Student: The target is a bacterial NUDIX hydrolase, with this sequence: MKLFKQDAKKKWLKSLPSRVSSAAMILENEVGQILIVKANYKPHWTLPGGVVDPGETPKEAAIRETFEEVGVRLDPRKVAFVAVINRKSDIADTYQFLFKAVLRKGALREIVLQATEIDEYALVTRAQVATKDRYYGKVIEHWAAGRTGYLEQTFGRGDA

The starting minibinder is: MTDLEKFLEAQQVMYLARKARRKAKNKRAETGSGRLRRKYSKQIREADKEIRGAAKIMAELVEKHPEFANVLH

Here is the predicted structure of the unmutated complex.
């Protein structure tokens, strides 16, 4: 009975619709500059981030991806929620979770890019991120205006 | 295969290779065995090769189809 119930629950859960989630990190220094990265396979700059793996929370994924991509270690207690974005495209609907942390003075000495994927990083103003990062630019504008919460983005025909 | 199917396959390859690299890095950090450290270092190098290959495919397809950059990132 115990084994059958576990198998039935797993089967039921796999039959349910799901969405891929990703998470990203706004790393902002003391003068308001934000760290962005240029991945070698993307045409745009964006925040450090990636897919939320099984067994992780979105916050854990954002912290892990920050360390993997740029080598910066963050204290989870000092990471704040910014927004969740329902992103719609021609291929999939996904959830994007956005968090924020302080890029401490001296953290630049700790930066180690994951060179197989990340070509370079930059520190830019909040306004510059809004023009460089098509994924999170509008969310950063809302965040800069003191707003957080739930947002919807549609990519495809209208975003060109 | 269509270009979109090739792009999605490359994304899957990259995702899985990144996970394998992370697992191998963690195992290497946990062991004191020189033999095992060399084994895991080889696995990391193999994963990096797969990541670079997938990234090249994705970059080429995004250049041809700019809208592919909007998917799952």
């Amino acid at each position: 009975m115990k084994l059958f119930k576990q198998d039935a629950k797993k089967k039921w859960l796999k039959s349910l619709p799901s969405r891929v989630s990703s998470a990203a990190m706004i790393l902002e220094n003391e003068v308001g500059q934000i760290l962005i990265v240029k991945a070698n396979y993307k045409p745009h700059w964006t925040l450090p981030g990636g897919v939320v793996d099984p067994g992780e929370t979105p916050k854990e994924a954002a912290i892990r991806e920050t360390f993997e991509e740029v080598g910066v270690r963050l204290d989870p207690r000092k990471v704040a929620f910014v927004a969740v974005i329902n992103r719609k495209s021609d291929i999939a609907d996904t959830y994007q979770f956005l968090f924020k942390a302080v890029l401490r003075k001296g953290a630049l000495r700790e930066i180690v890019l994951q060179a197989t994927e990340i070509d370079e990083y930059a520190l830019v103003t909040r306004a510059q991120v809004a023009t460089k990062d098509r994924y999170y630019g509008k969310v950063i504008e809302h965040w800069a205006a003191g707003r957080t919460g739930y947002l919807e983005q549609t990519f495809g025909r209208g975003d060109a | 295969m269509t270009d979109l199917e090739k792009f999605l396959e490359a994304q899957q390859v990259m995702y899985l290779a990144r996970k394998a690299r992370r697992k191998a890095k963690n195992k290497r950090a946990e062991t004191g065995s020189g033999r095992l450290r060399r084994k895991y270092s080889k696995q990391i190098r193999e994963a990096d090769k797969e990541i670079r290959g997938a990234a090249k495919i994705m970059a080429e397809l995004v250049e041809k189809h700019p809208e592919f950059a909007n998917v799952l990132h």

Tutor: Every structure and every change in binding discussed here is predicted, not measured.

Student: What happens with R18Q, R22E and A59M together?

Tutor: The mutant is predicted to bind far worse. In the starting design, our template, binder Arg18 forms salt bridges with target Glu65, Glu68, Glu69 and Glu117, and binder Arg22 with target Asp53 and Glu68. Removing both positive charges from helix 1 and adding a negative one probably suits this acidic patch poorly. However, the mutant cannot be placed reliably, and A59M, beside target Tyr41, may contribute.

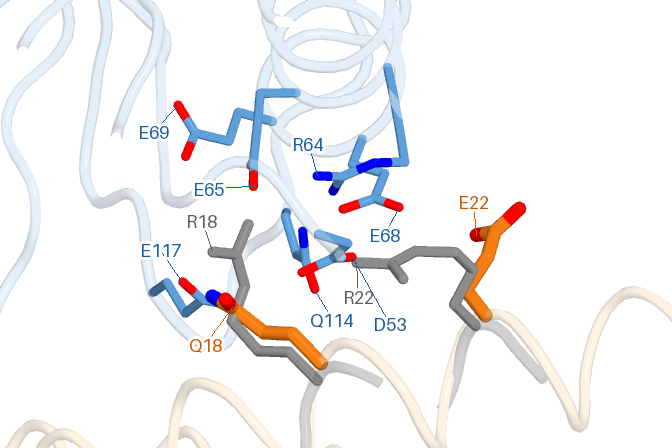
R18Q and R22E overlaid on the template's pose near target Asp53, Glu65, Glu68, Glu69 and Glu117, with old side chains gray, new ones orange and target residues blue. Throughout, dashed lines are the polar contacts of just the one model drawn; the description keeps to bonds found in a majority of the models.

Student: And A55L, in helix 2?

Tutor: It is predicted to impair binding. Alanine rests against target Tyr41, while leucine also reaches Thr116 and Glu117. Hydrogen bonds appear elsewhere, but binder Met14 loses its contact with that tyrosine, so the extra bulk may disturb an already snug fit.

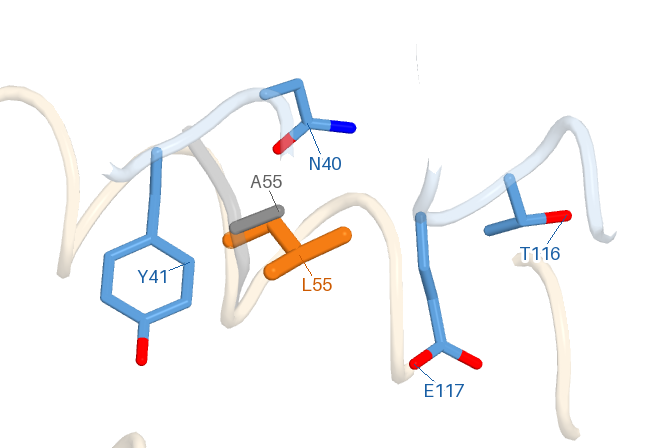
A55L with target Tyr41, Thr116 and Glu117.

Student: What does A69V do in helix 3?

Tutor: This swap is predicted to be deleterious. Valine keeps alanine's contact with target Pro43 and its backbone hydrogen bond to target Tyr135. That tyrosine gains a hydrogen bond with binder Asn70 and loses touch with binder His73, which hardly explains the decline.

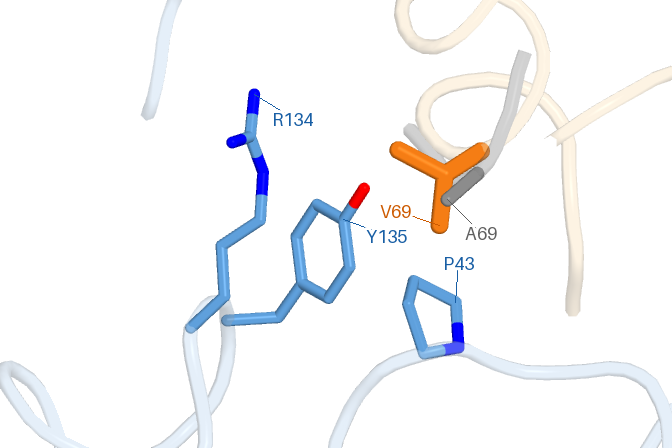
A69V with target Pro43 and Tyr135.

Student: How about R21E, M58S and A69F?

Tutor: Together they are predicted to impair binding greatly. Binder Arg21 hydrogen-bonds to target Gln114 and Thr116 and pairs with Glu117; glutamate forfeits those bonds. The short serine largely loses methionine's packing against target Tyr41, while phenylalanine touches target Pro43, His44 and Tyr135 without alanine's backbone hydrogen bond. Any of these losses could matter.

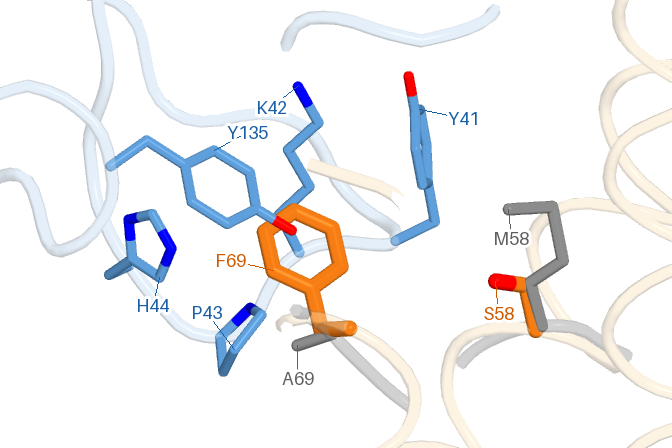
A69F and M58S with target Tyr41, Pro43, His44 and Tyr135.

Student: And A69I alone?

Tutor: It is predicted to bind worse. Like phenylalanine, isoleucine extends the contact from target Pro43 to His44 and the surface of Tyr135, but drops the backbone hydrogen bond. Valine keeps that bond and still suffers, so I infer only that more hydrophobic bulk does not help here.

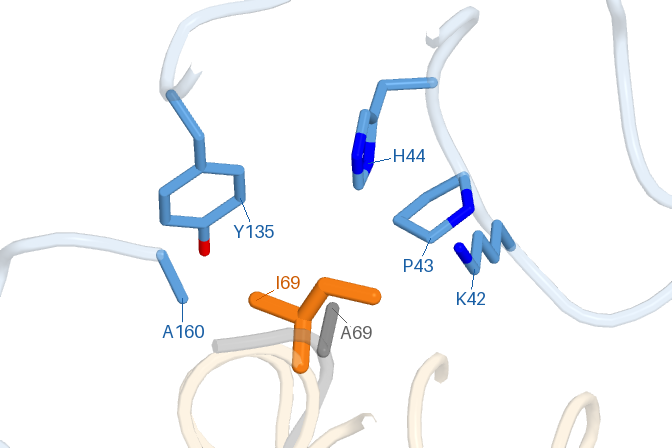
A69I with target Pro43, His44 and Tyr135.

Student: What about M14I, V71K and H73R?

Tutor: The combination is predicted to be deleterious. Binder position 14 still touches target Tyr41, and Lys71 adds a salt bridge to target Asp90 while staying against Ile91. Binder Arg73 trades histidine's packing against target Lys42 and Tyr135 for hydrogen bonds to the backbone of Leu47 and Gly49. Its charge lies near that lysine, so repulsion may offset the gains, though no swap is isolated.

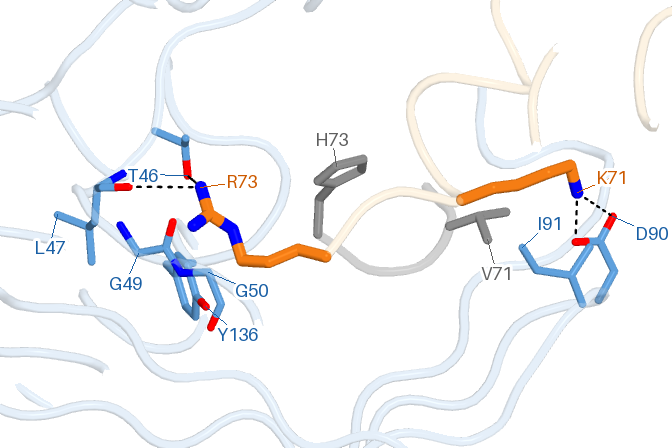
H73R and V71K with target Leu47, Gly49, Asp90 and Ile91.

Student: How does R21H fare?

Tutor: It is predicted to impair binding. Histidine only grazes target Gln114, giving up arginine's hydrogen bonds and its salt bridge to target Glu117. Along with the R21E mutant, this suggests that the position needs reach and positive charge.

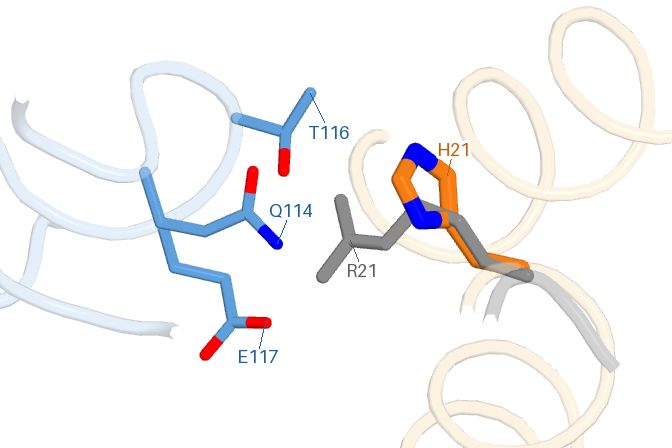
R21H with target Gln114, Thr116 and Glu117.

Student: What about N70H, in helix 3?

Tutor: This swap is predicted to improve binding, and the mutant becomes the template. Asparagine touches only target Phe155. Histidine also lies against target Ser89, Tyr135, Asp159 and Ala160. Its side chain hydrogen-bonds to target Tyr135 and the Gly156 backbone, and its own backbone to Arg87 and Tyr135. A ring that both packs and bonds seems well suited to this partly aromatic, partly polar site. Binder Pro66, Glu67 and Phe68 gain contacts too.

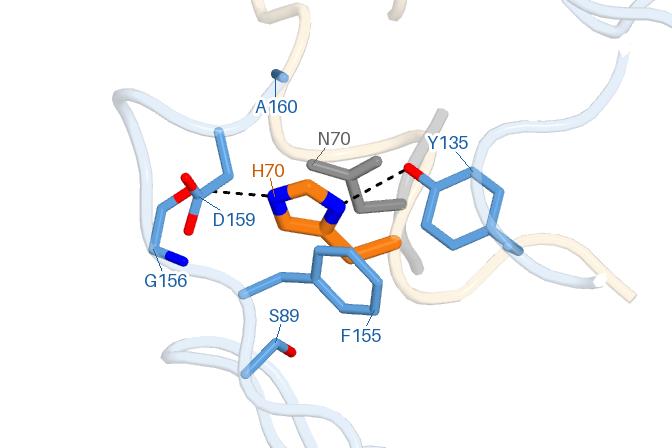
N70H with target Ser89, Tyr135, Phe155 and Gly156.

Student: What does P66I do on that template?

Tutor: It is predicted to be neutral, so proline stays. Isoleucine keeps proline's contact with target Ala160 and adds Pro43, to no evident advantage.

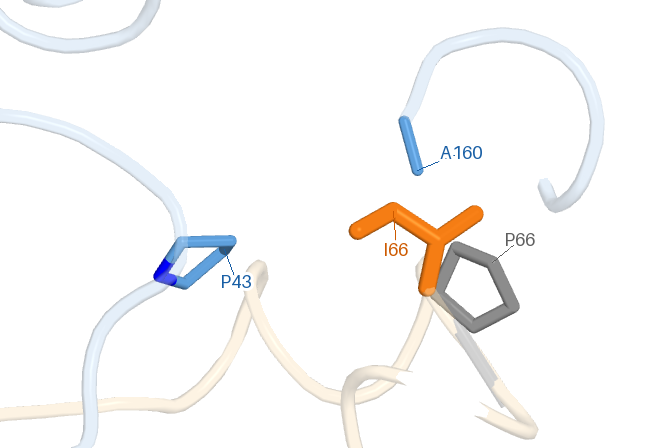
P66I with target Pro43 and Ala160.

Student: And E67I, next door?

Tutor: The mutant is predicted to bind worse. Either side chain leans on target Arg157, but with isoleucine, binder His70 loses its packing and backbone hydrogen bond with target Tyr135. A side chain branched so near the backbone may unsettle helix 3.

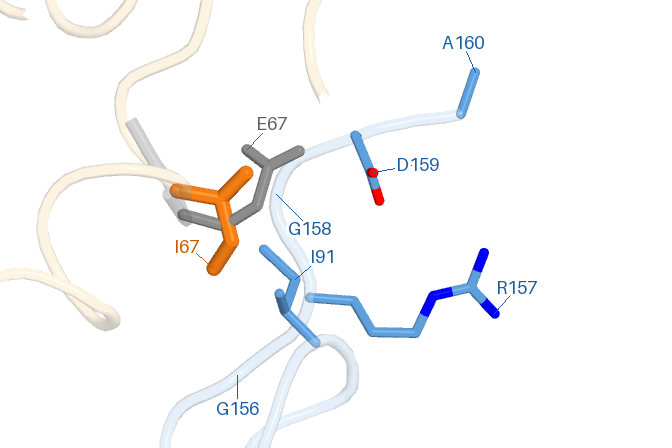
E67I with target Arg157 and its surroundings.

Student: How about P66A?

Tutor: Predicted binding is essentially unchanged, and the template stays. Alanine scarcely reaches target Ala160, which suggests that proline's contact there counts for little.

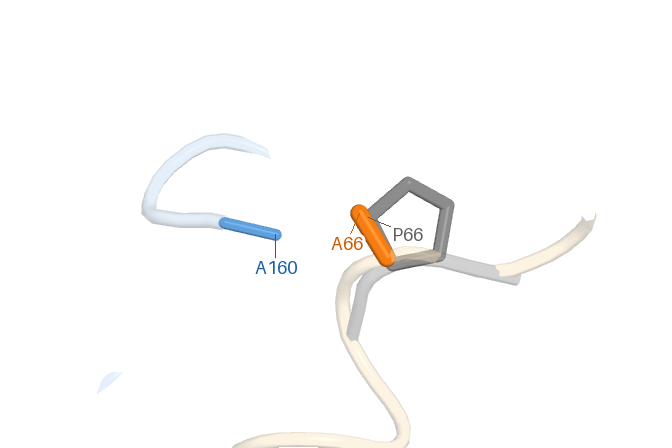
P66A with target Ala160.

Student: And E67M?

Tutor: It is predicted to be neutral and is not kept. Methionine retains the contact with target Arg157 and adds Ile91. Glutamate's charge therefore looks dispensable, and isoleucine's trouble is more plausibly its shape.

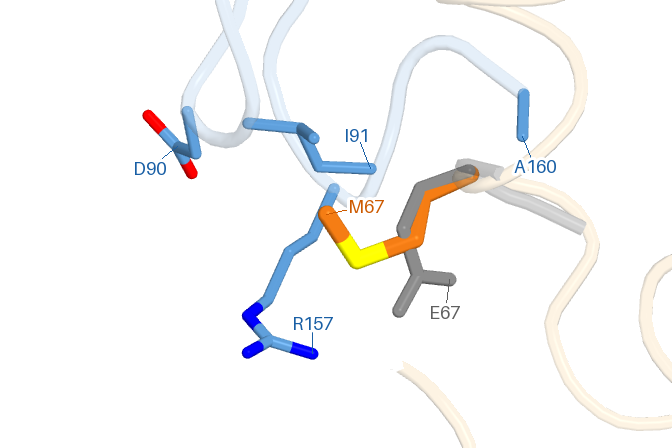
E67M with target Ile91 and Arg157.

Student: What comes of R18K, A69T and H73F?

Tutor: The set is predicted to be neutral, leaving the template as it is. In this template, binder Arg18 hydrogen-bonds to target Tyr41 and pairs with Glu117; lysine preserves the salt bridge. Threonine adds hydrogen bonds to target Tyr135. Phenylalanine loses histidine's backbone bond to target Lys42 but touches Val20 and Thr94 as well as Val51. Gains and losses may cancel.

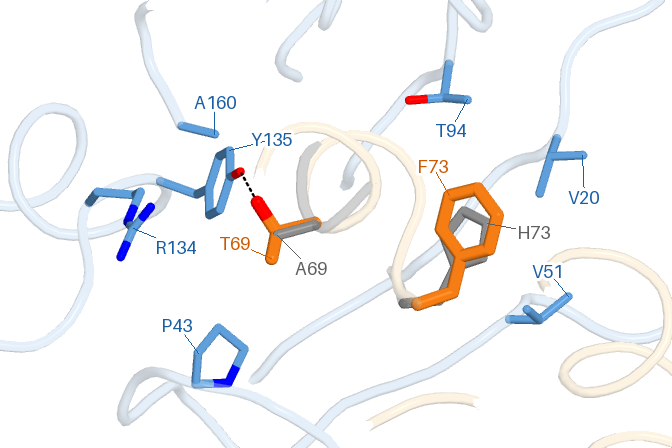
H73F and A69T with target Val20, Pro43, Val51, Thr94 and Tyr135.

Student: And R18L, R52L and A59V?

Tutor: They are predicted to be strongly deleterious. Binder Leu18 still touches target Glu117 but cannot form a salt bridge, and binder Leu52 mostly loses arginine's contact with target Thr116. Valine firms up a faint contact with target Tyr41. The lost charge at position 18 is a reasonable suspect, given the tolerated lysine mutant, but the effects cannot be separated.

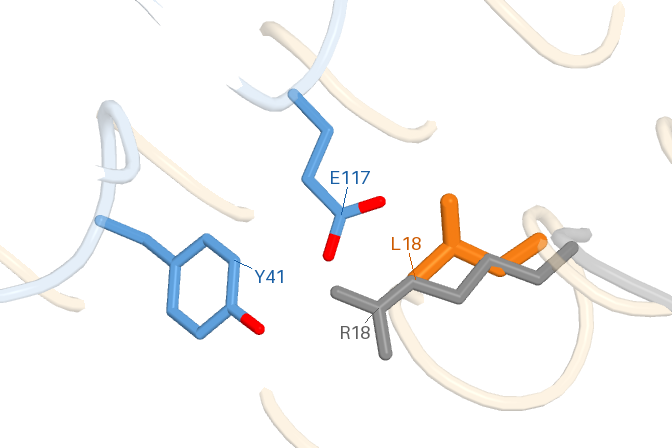
R18L with target Tyr41 and Glu117.

Student: What about D48H, R52L and A55W, all in helix 2?

Tutor: This mutant is predicted to bind much worse. Binder His48 and Leu52 remain against target Thr116, but aspartate's hydrogen bond to it is gone. Tryptophan spreads across target Ala39, Asn40, Tyr41 and Lys42. As with A55L, a large residue may fit poorly, although the other swaps could share the blame.

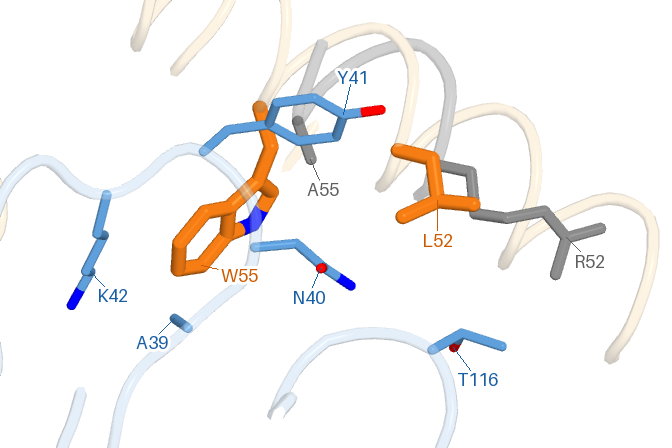
A55W and R52L with target Ala39, Asn40, Tyr41, Lys42 and Thr116.

Student: How do R21F, I51N and E67Y fare?

Tutor: They are predicted to impair binding severely. Binder Arg21 only brushes target Gln114 in this template, and phenylalanine finds no lasting partner. Asparagine replaces isoleucine's packing against target Thr116 and Glu117 with a hydrogen bond to Thr116. Tyrosine reaches beyond target Arg157 to Ile91, Phe155, Gly156 and Asp159, yet binder Ala69 and His70 lose some contacts. The new packing may come at the expense of more useful interactions.

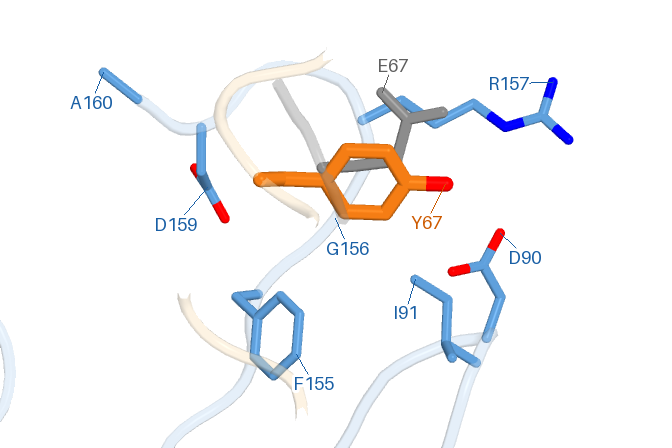
E67Y with target Ile91, Phe155, Arg157 and Asp159.

Student: What does R22Q do alone?

Tutor: It is predicted to be neutral, so arginine stays. Glutamine loses the salt bridges to target Asp53 and Glu68, but also removes a positive charge from beside target Arg64. Meanwhile, binder Lys19 pairs with target Asp53, which may compensate.

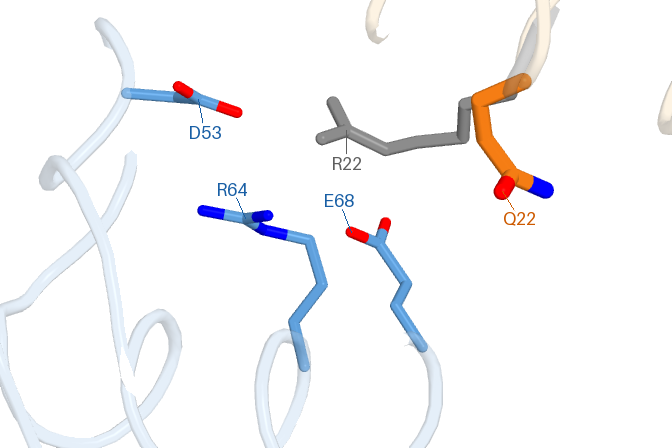
R22Q with target Asp53, Arg64 and Glu68.

Student: And D48E, A59L and H73P?

Tutor: The combination is predicted to be beneficial and becomes the template. Leucine settles against target Tyr41, which alanine only skims in the preceding template. Proline keeps histidine's backbone hydrogen bond to target Lys42 and touches Gly50 instead of Val51. Glutamate stays against target Thr116 without aspartate's hydrogen bond. Better hydrophobic packing is a plausible cause, but no single swap can take the credit.

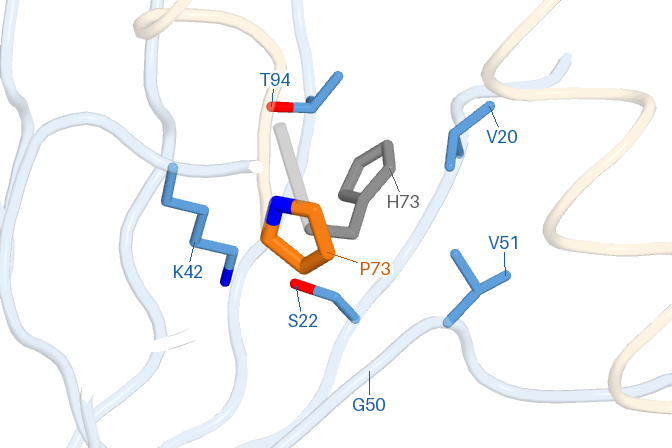
H73P with target Lys42, Gly50 and Val51.

Student: Which design is best overall?

Tutor: The one carrying D48E, A59L, N70H and H73P. It has a confidently modelled interface and is predicted to bind far better than the start. Its sequence is: MTDLEKFLEAQQVMYLARKARRKAKNKRAETGSGRLRRKYSKQIREAEKEIRGAAKIMLELVEKHPEFAHVLP

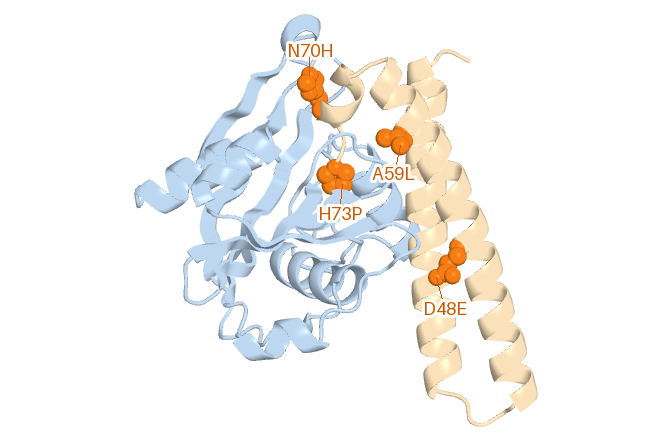
The final complex, with the target pale blue, the binder pale orange and the side chains changed by D48E, A59L, N70H and H73P as orange spheres.

Student: So what does this target want from a binder?

Tutor: In helix 1, the predictions favor long, positive side chains at binder positions 18 and 21, facing target Glu117 and, for position 18, the acidic helix bearing Glu65, Glu68 and Glu69. Around target Tyr41 they favor hydrophobic cover from binder Met14, Met58 and Leu59, with a small alanine at 55. Binder Glu48, Ile51 and Arg52 lie against target Thr116.

In helix 3, the clearest predicted gain is binder His70, which packs and hydrogen-bonds around target Tyr135 and Phe155. Binder positions 22 and 66 tolerate the single swaps tried, 67 seems to prefer a flexible side chain such as glutamate or methionine, and proline fits at 73.

The predictions argue against removing the positive charges at 18 and 21, adding hydrophobic bulk at 55 or 69, and placing isoleucine at 67. A side chain that touches more of the target is often predicted to bind no better, so check what its neighbors lose.